Designing an antibody against a Flavobacterium lumazine-binding protein

The surface this antibody covers on Flavobacterium lumazine-binding protein spans a loop with two neighboring phenylalanines, a largely hydrophobic strand, one face of a helix and several more polar loops. All structures and binding effects described here are computed, and none is measured.

Target sequence: MEQHEKIRNAVTEFIKAGDNSDTEKLSGILHPNFKNTQHGFFENKGVVIFDKQEYIALVAAKTFGGNPRTLEIVQLDHVGSIAMVKALLKSSKLSFTSFISLVMDENNEWTVIGNFPHITTVS

Starting antibody Fv: VH: EVQLLESGGGLVQPGGSLRLSCAASGFTLDDAAMSWVRQAPGKGLEWVSTIGGPLDNTYDAESVKGRFTISRDNSKNTLYLQMNSLRAEDTAVYYCAKIRFTTPRGKLSGYFDPWGQGTLVTVSS VL: QSALTQPRSVSGSPGQSVTISCTGTRSDIGDTNYISWYQQHPGKAPKVIIYDNSKRPSGVPDRFSGSKSGNTASLTISGLQAEDEADYYCSAYTLTQFLFGGGTKVTVL

Binder residues carry H: for the heavy chain or L: for the light chain, and target residues have no prefix. Numbering is sequential along each chain, not Kabat or IMGT. Each candidate is built on the working design, the best so far.

1. H:R100 grazes E43, while L:L95 rests against F50, E54 and L58. Is H:R100->Y with L:L95->R helpful, harmful or neutral? Result: harmful, by prediction. The candidate has no reliable pose, so its contacts are unknown. Arginine may be a poor match for the hydrophobic F50 and L58.

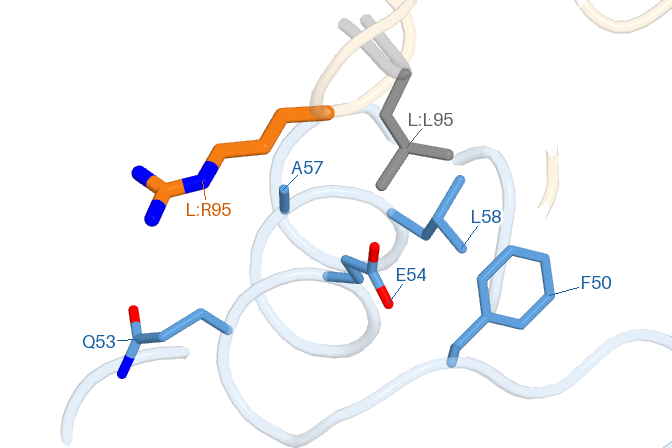
L:L95->R near F50, E54 and L58, with the old side chain gray, the new one orange and target residues blue. In every panel, a dashed line is a polar contact in that particular model; the discussion ignores those that don't recur across predictions.

2. H:G53 brushes F42, H:Y59 contacts A61 and hydrogen-bonds to T63, H:K107 forms salt bridges with D51 and E54, and L:L95 meets F50 and the helix. How would a binder carrying H:G53->I, H:Y59->W, H:K107->V and L:L95->F fare? Result: likely far worse than the working design. Its placement is uncertain, but valine cannot form salt bridges, and the three larger residues may crowd the interface.

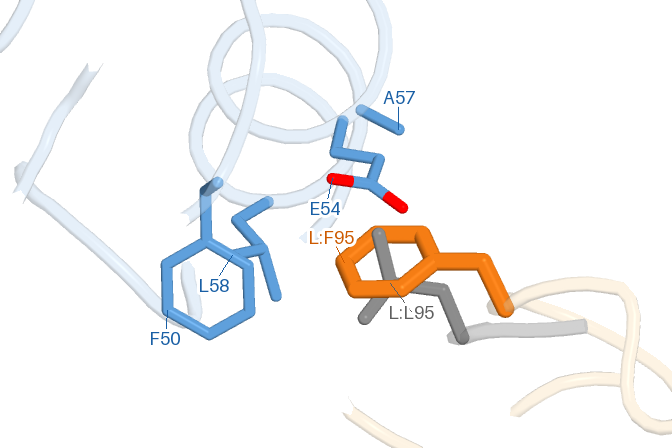
L:L95->F beside target residues F50, E54 and L58.

3. H:D31 and H:G52 skim F42, H:F101 lies against F42 and N44, and H:L108 nestles among F41, V48 and F50. Do H:D31->E, H:G52->I, H:F101->W and H:L108->N affect binding at all? Result: yes, they greatly weaken predicted binding. No dependable structure emerges. One plausible cost is putting polar asparagine into a hydrophobic patch.

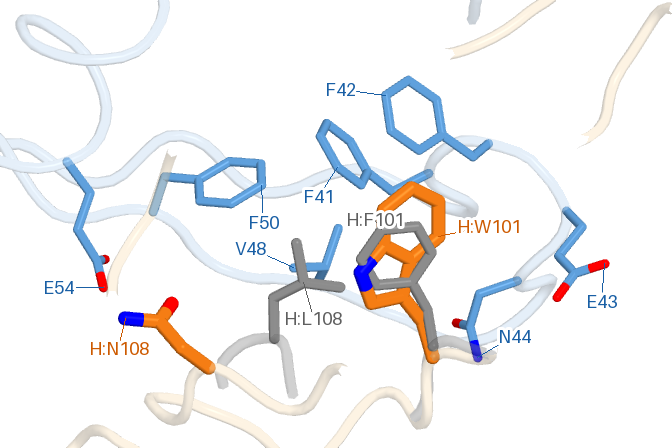
H:F101->W and H:L108->N laid onto the working design's pose, near F41, F42, V48 and F50.

4. H:N57 hydrogen-bonds to the K62 backbone, and L:L95 covers F50, E54 and L58. Would a candidate with H:N57->S and L:L95->G bind less well than the working design? Result: yes, it is predicted to bind far less well. The new contacts are unresolved, though glycine has no side chain to bury and serine may fall short of K62.

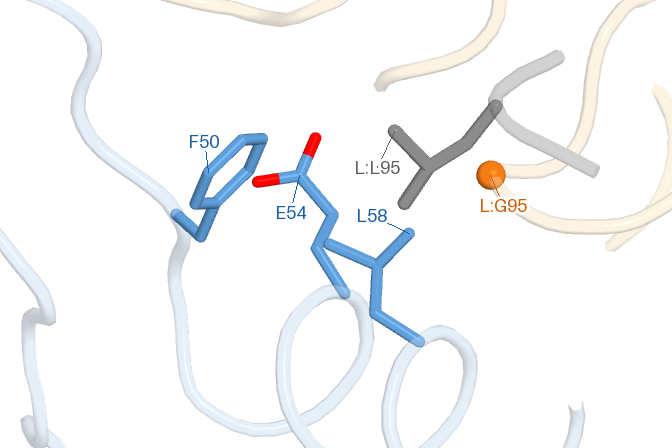
L:L95->G with target residues F50, E54 and L58.

5. H:D31 lightly touches F42 and E43, H:P54 rests on T121, and H:L108 and L:L95 both contact F50. Where should a candidate with H:D31->N, H:P54->T, H:L108->E and L:L95->F rank? Result: far below the working design in predicted binding. It cannot be placed with confidence. Burying glutamate's charge beside F41, V48 and F50 is a likely penalty.

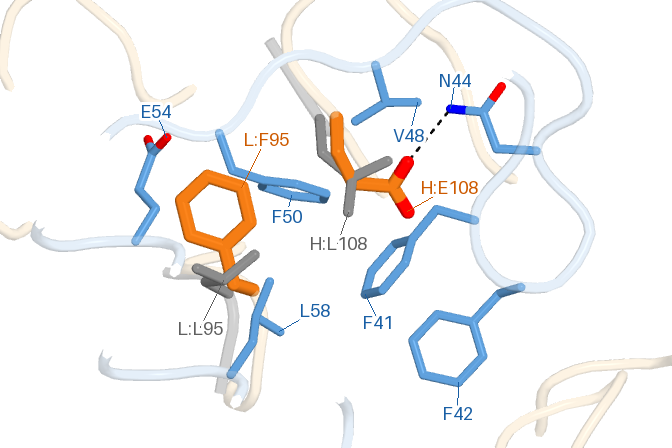
H:L108->E and L:L95->F near F41, V48, F50 and L58.

6. H:F101 contacts F42 and N44, and H:L108 contacts F41, V48 and F50. Does H:F101->M with H:L108->F help, hurt or make no difference? Result: it hurts predicted binding badly, leaving no trustworthy pose. Both replacements are hydrophobic, which suggests that this surface also demands the appropriate shape.

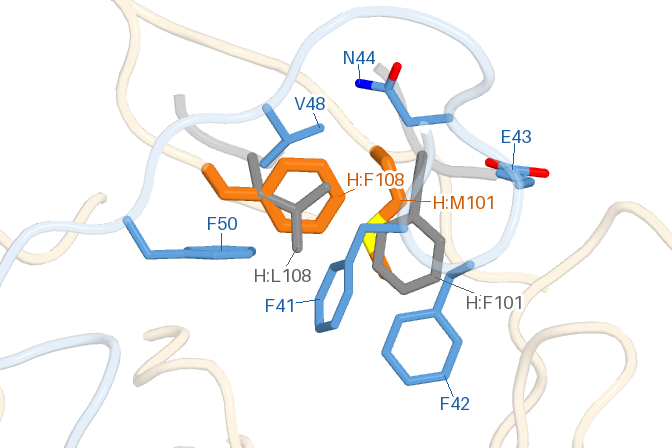
H:F101->M and H:L108->F among F41, F42, V48 and F50.

7. H:A32 and H:R100 graze E43, H:G52 grazes F42, and L:L95 leans on F50, E54 and L58. Were the binder to carry H:A32->N, H:G52->T, H:R100->K and L:L95->E, how would it fare? Result: likely much worse than the working design. The pose is uncertain, but a glutamate next to E54 could trade hydrophobic contact for charge repulsion.

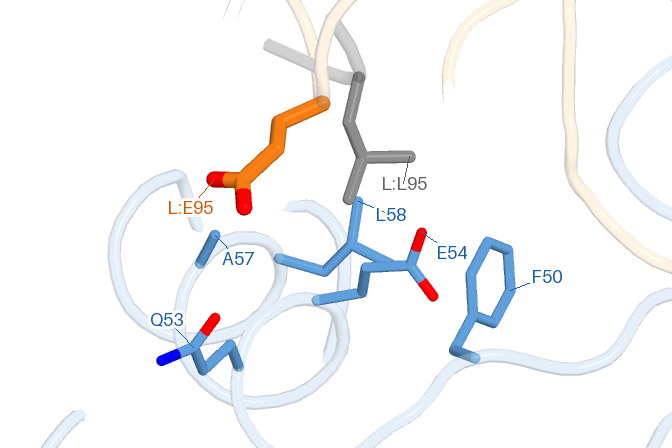
L:L95->E laid onto the working design's pose, beside F50, E54 and L58.

8. H:T102 just reaches N44, while H:K107 pairs with D51 and E54. Do H:T102->L and H:K107->R do anything to binding? Result: yes, they are predicted to weaken it. Arginine preserves the positive charge, so its broader tip or the added leucine may fit poorly. Without a reliable pose, the cause stays open.

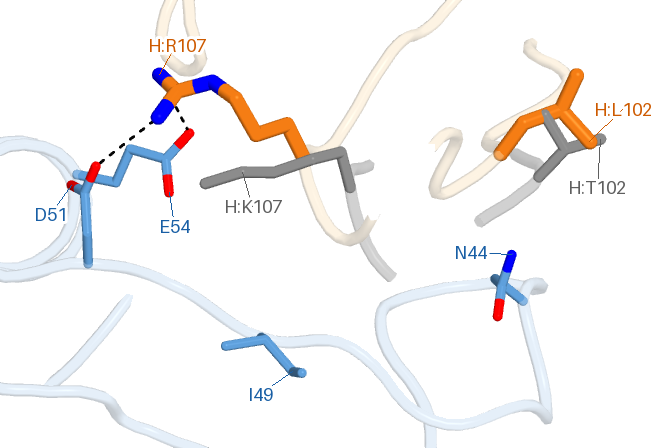
H:T102->L and H:K107->R near N44, D51 and E54.

9. H:L55 lies against K93 and L94, and H:I99 makes marginal contact with E43. Would a candidate with H:L55->E and H:I99->V bind less well? Result: no, it is predicted to bind far better, and it becomes the working design. H:E55 keeps the old contacts and adds hydrogen bonds to N67 and S91, while H:V99 remains marginal. Nearby, H:N57 gains bonds to N67 and the T63 backbone, and H:P54 reaches L94, although H:Y59 loses its hold on T63 and L:L95 leaves F50. Glutamate probably suits this site because its carbon stem can still pack while its tip accepts hydrogen bonds, but the mutations are not tested separately.

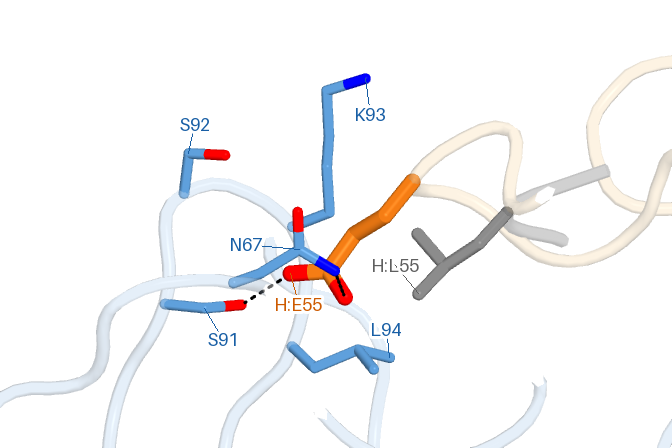
H:L55->E with target residues N67, S91, K93 and L94.

10. H:G53 skims F42, and H:L108 now sits on F41 and F50. How should H:G53->Y with H:L108->P rank? Result: below the working design in computed binding. Tyrosine presses against F42 and bonds to the E43 backbone, and proline retains F41 and F50. Among other shifts, H:A33 loses F42 and the salt bridge from H:K98 to E43 breaks. The new contacts may not repay those they displace.

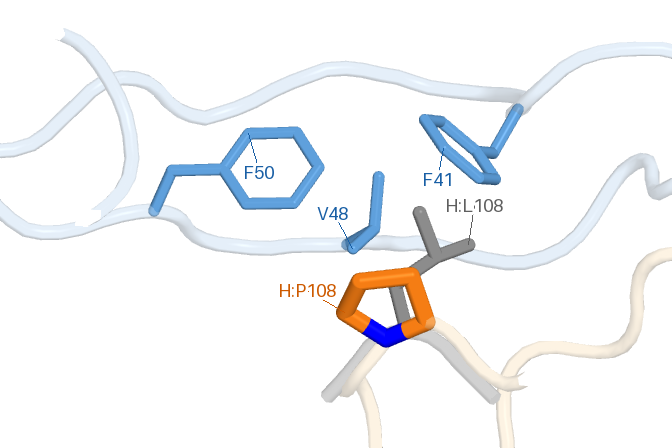
H:L108->P beside F41, V48 and F50.

11. H:E55 bonds to N67 and S91, H:K98 pairs with E43, H:F101 meets F41 and F42, and L:L95 meets E54 and L58. Are H:E55->S, H:K98->S, H:F101->W and L:L95->I together helpful, harmful or neutral? Result: very harmful to predicted binding. No clear pose is available, but the short serines probably sacrifice the salt bridge and hydrogen bonds.

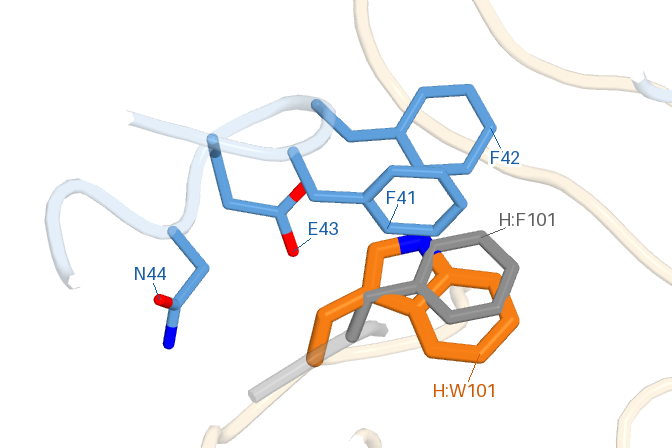
H:F101->W near F41, F42, E43 and N44.

12. H:E55 bonds to N67 and S91, and H:N57 to N67 and the backbones of K62 and T63. How would the binder fare with H:E55->L and H:N57->Y? Result: likely far worse than the working design. Leucine rests on K93 and L94 and tyrosine on K62 and T63, but neither makes those hydrogen bonds. Packing seems a poor substitute for the polar network, even with H:V99 still in place.

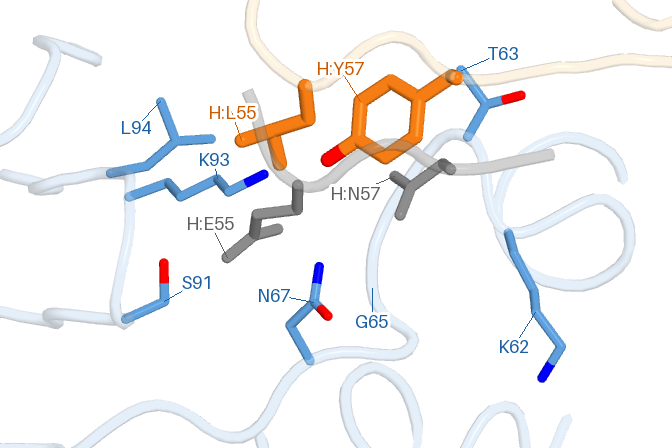
H:E55->L and H:N57->Y near K62, T63, N67, S91 and K93.

13. H:G52 and H:G53 brush F42, while H:F101 covers F41 and F42 and H:L108 covers F41 and F50. Do H:G52->A, H:G53->R, H:F101->T and H:L108->V change binding at all? Result: yes, predicted binding falls sharply. The new contacts cannot be assigned. Threonine and valine may be too small to cover the phenylalanines, and replacing the glycines may strain their loop.

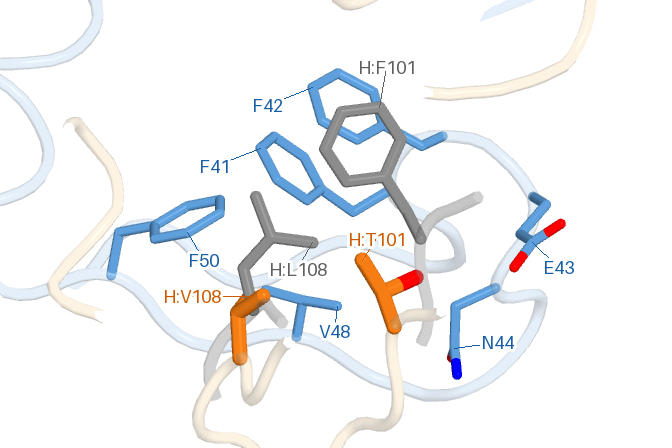
H:F101->T and H:L108->V among F41, F42, V48 and F50.

14. H:D31 grazes F42 and T121, H:E55 bonds to N67 and S91, H:T103 bonds to N44 and lies along G46 to V48, and L:T96 touches A57. Where does a candidate with H:D31->E, H:E55->A, H:T103->V and L:T96->I rank? Result: far below the working design, by prediction. H:E31 stays peripheral and L:I96 keeps A57, but H:A55 only brushes K93, H:V103 packs without bonding to N44, and H:N57 loses its bond to N67. Lost hydrogen bonds are again the likely cost.

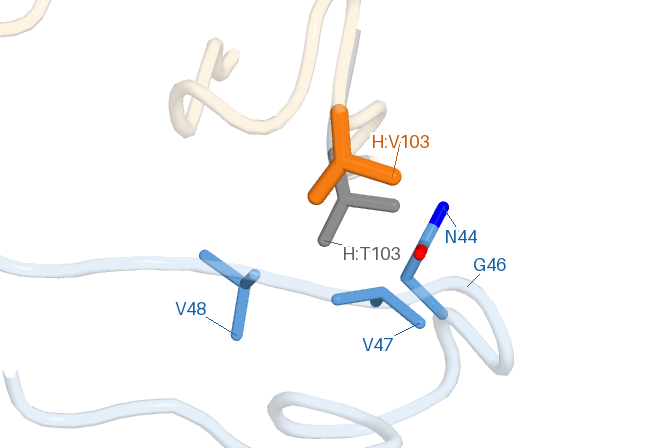
H:T103->V beside N44, G46, V47 and V48.

15. H:A32 skims F42, H:Y59 skims A61 and T63, H:T103 bonds to N44, and H:G106 pairs backbone to backbone with I49. Would H:A32->L, H:Y59->M, H:T103->S and H:G106->Y make a weaker binder? Result: no, a stronger one is predicted, and all four join the working design. H:Y106 keeps the backbone bond and lays its ring on V47 and I49, H:M59 settles against A61, and H:L32 stays peripheral. H:S103 packs less but retains its bond to N44, while the H:F101 backbone loses its own. Added hydrophobic contact plausibly explains the gain, though no single mutation can be credited.

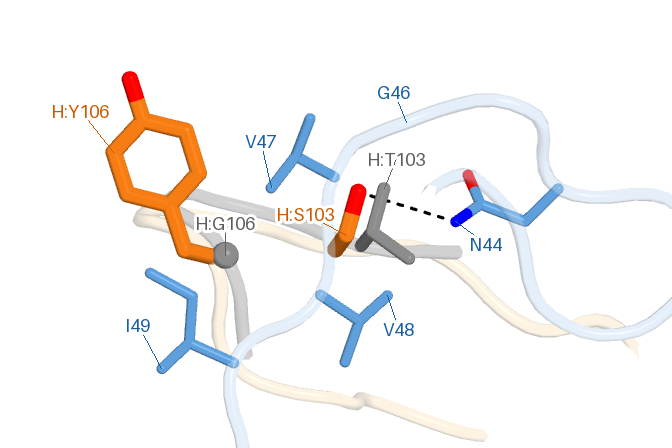
H:T103->S and H:G106->Y along N44, V47, V48 and I49.

16. H:F101 rests on F41 and F42, and H:G110 has no consistent target contact. Does H:F101->Y with H:G110->A help, hurt or do neither? Result: it helps predicted binding, and both mutations are kept. Tyrosine touches the same phenylalanines, and alanine gains no steady contact, so the contacts do not explain the improvement. Alanine might stiffen CDR-H3, the third heavy-chain binding loop.

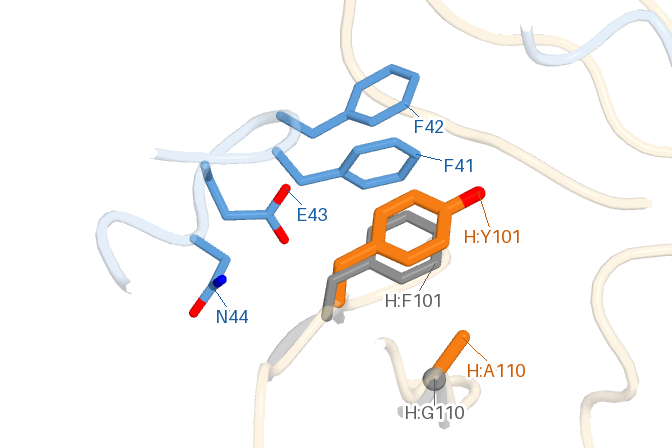
H:F101->Y and H:G110->A with F41, F42, E43 and N44.

Candidate 16 is the best design overall, with predicted binding far better than the start. It carries H:A32->L, H:L55->E, H:Y59->M, H:I99->V, H:F101->Y, H:T103->S, H:G106->Y and H:G110->A.

Final sequence: VH: EVQLLESGGGLVQPGGSLRLSCAASGFTLDDLAMSWVRQAPGKGLEWVSTIGGPEDNTMDAESVKGRFTISRDNSKNTLYLQMNSLRAEDTAVYYCAKVRYTSPRYKLSAYFDPWGQGTLVTVSS VL: QSALTQPRSVSGSPGQSVTISCTGTRSDIGDTNYISWYQQHPGKAPKVIIYDNSKRPSGVPDRFSGSKSGNTASLTISGLQAEDEADYYCSAYTLTQFLFGGGTKVTVL

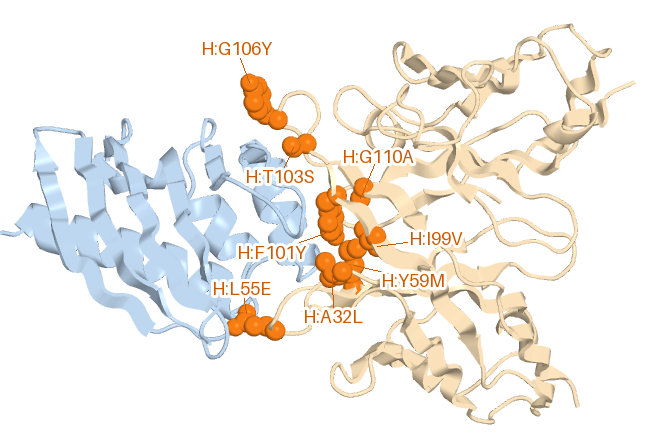
The final complex, with the target pale blue, the binder pale orange and side chains that differ from the start as orange spheres.

For this target, the predictions favor a closely fitted hydrophobic center: phenylalanine or tyrosine at H:101 against F41 and F42, leucine at H:108 against F41, V48 and F50, and leucine at L:95 against the helix. Tyrosine at H:106 extends that contact over V47 and I49 while keeping its backbone bond, with H:A33, H:P54, H:M59 and L:T96 filling in around the edges.

The polar loops appear to want polar partners. The favored set is glutamate at H:55 for N67 and S91, asparagine at H:57 for N67 and the nearby backbone, a small hydroxyl side chain at H:103 for N44, and lysines at H:98 and H:107 for E43 and E54.

The predictions argue against removing those hydrogen bonds and salt bridges, replacing H:L108 or L:L95 even with other hydrophobic residues, or adding side chains at H:G52 and H:G53 beside F42. Every candidate changes several residues at once, so these preferences are inferred from combinations.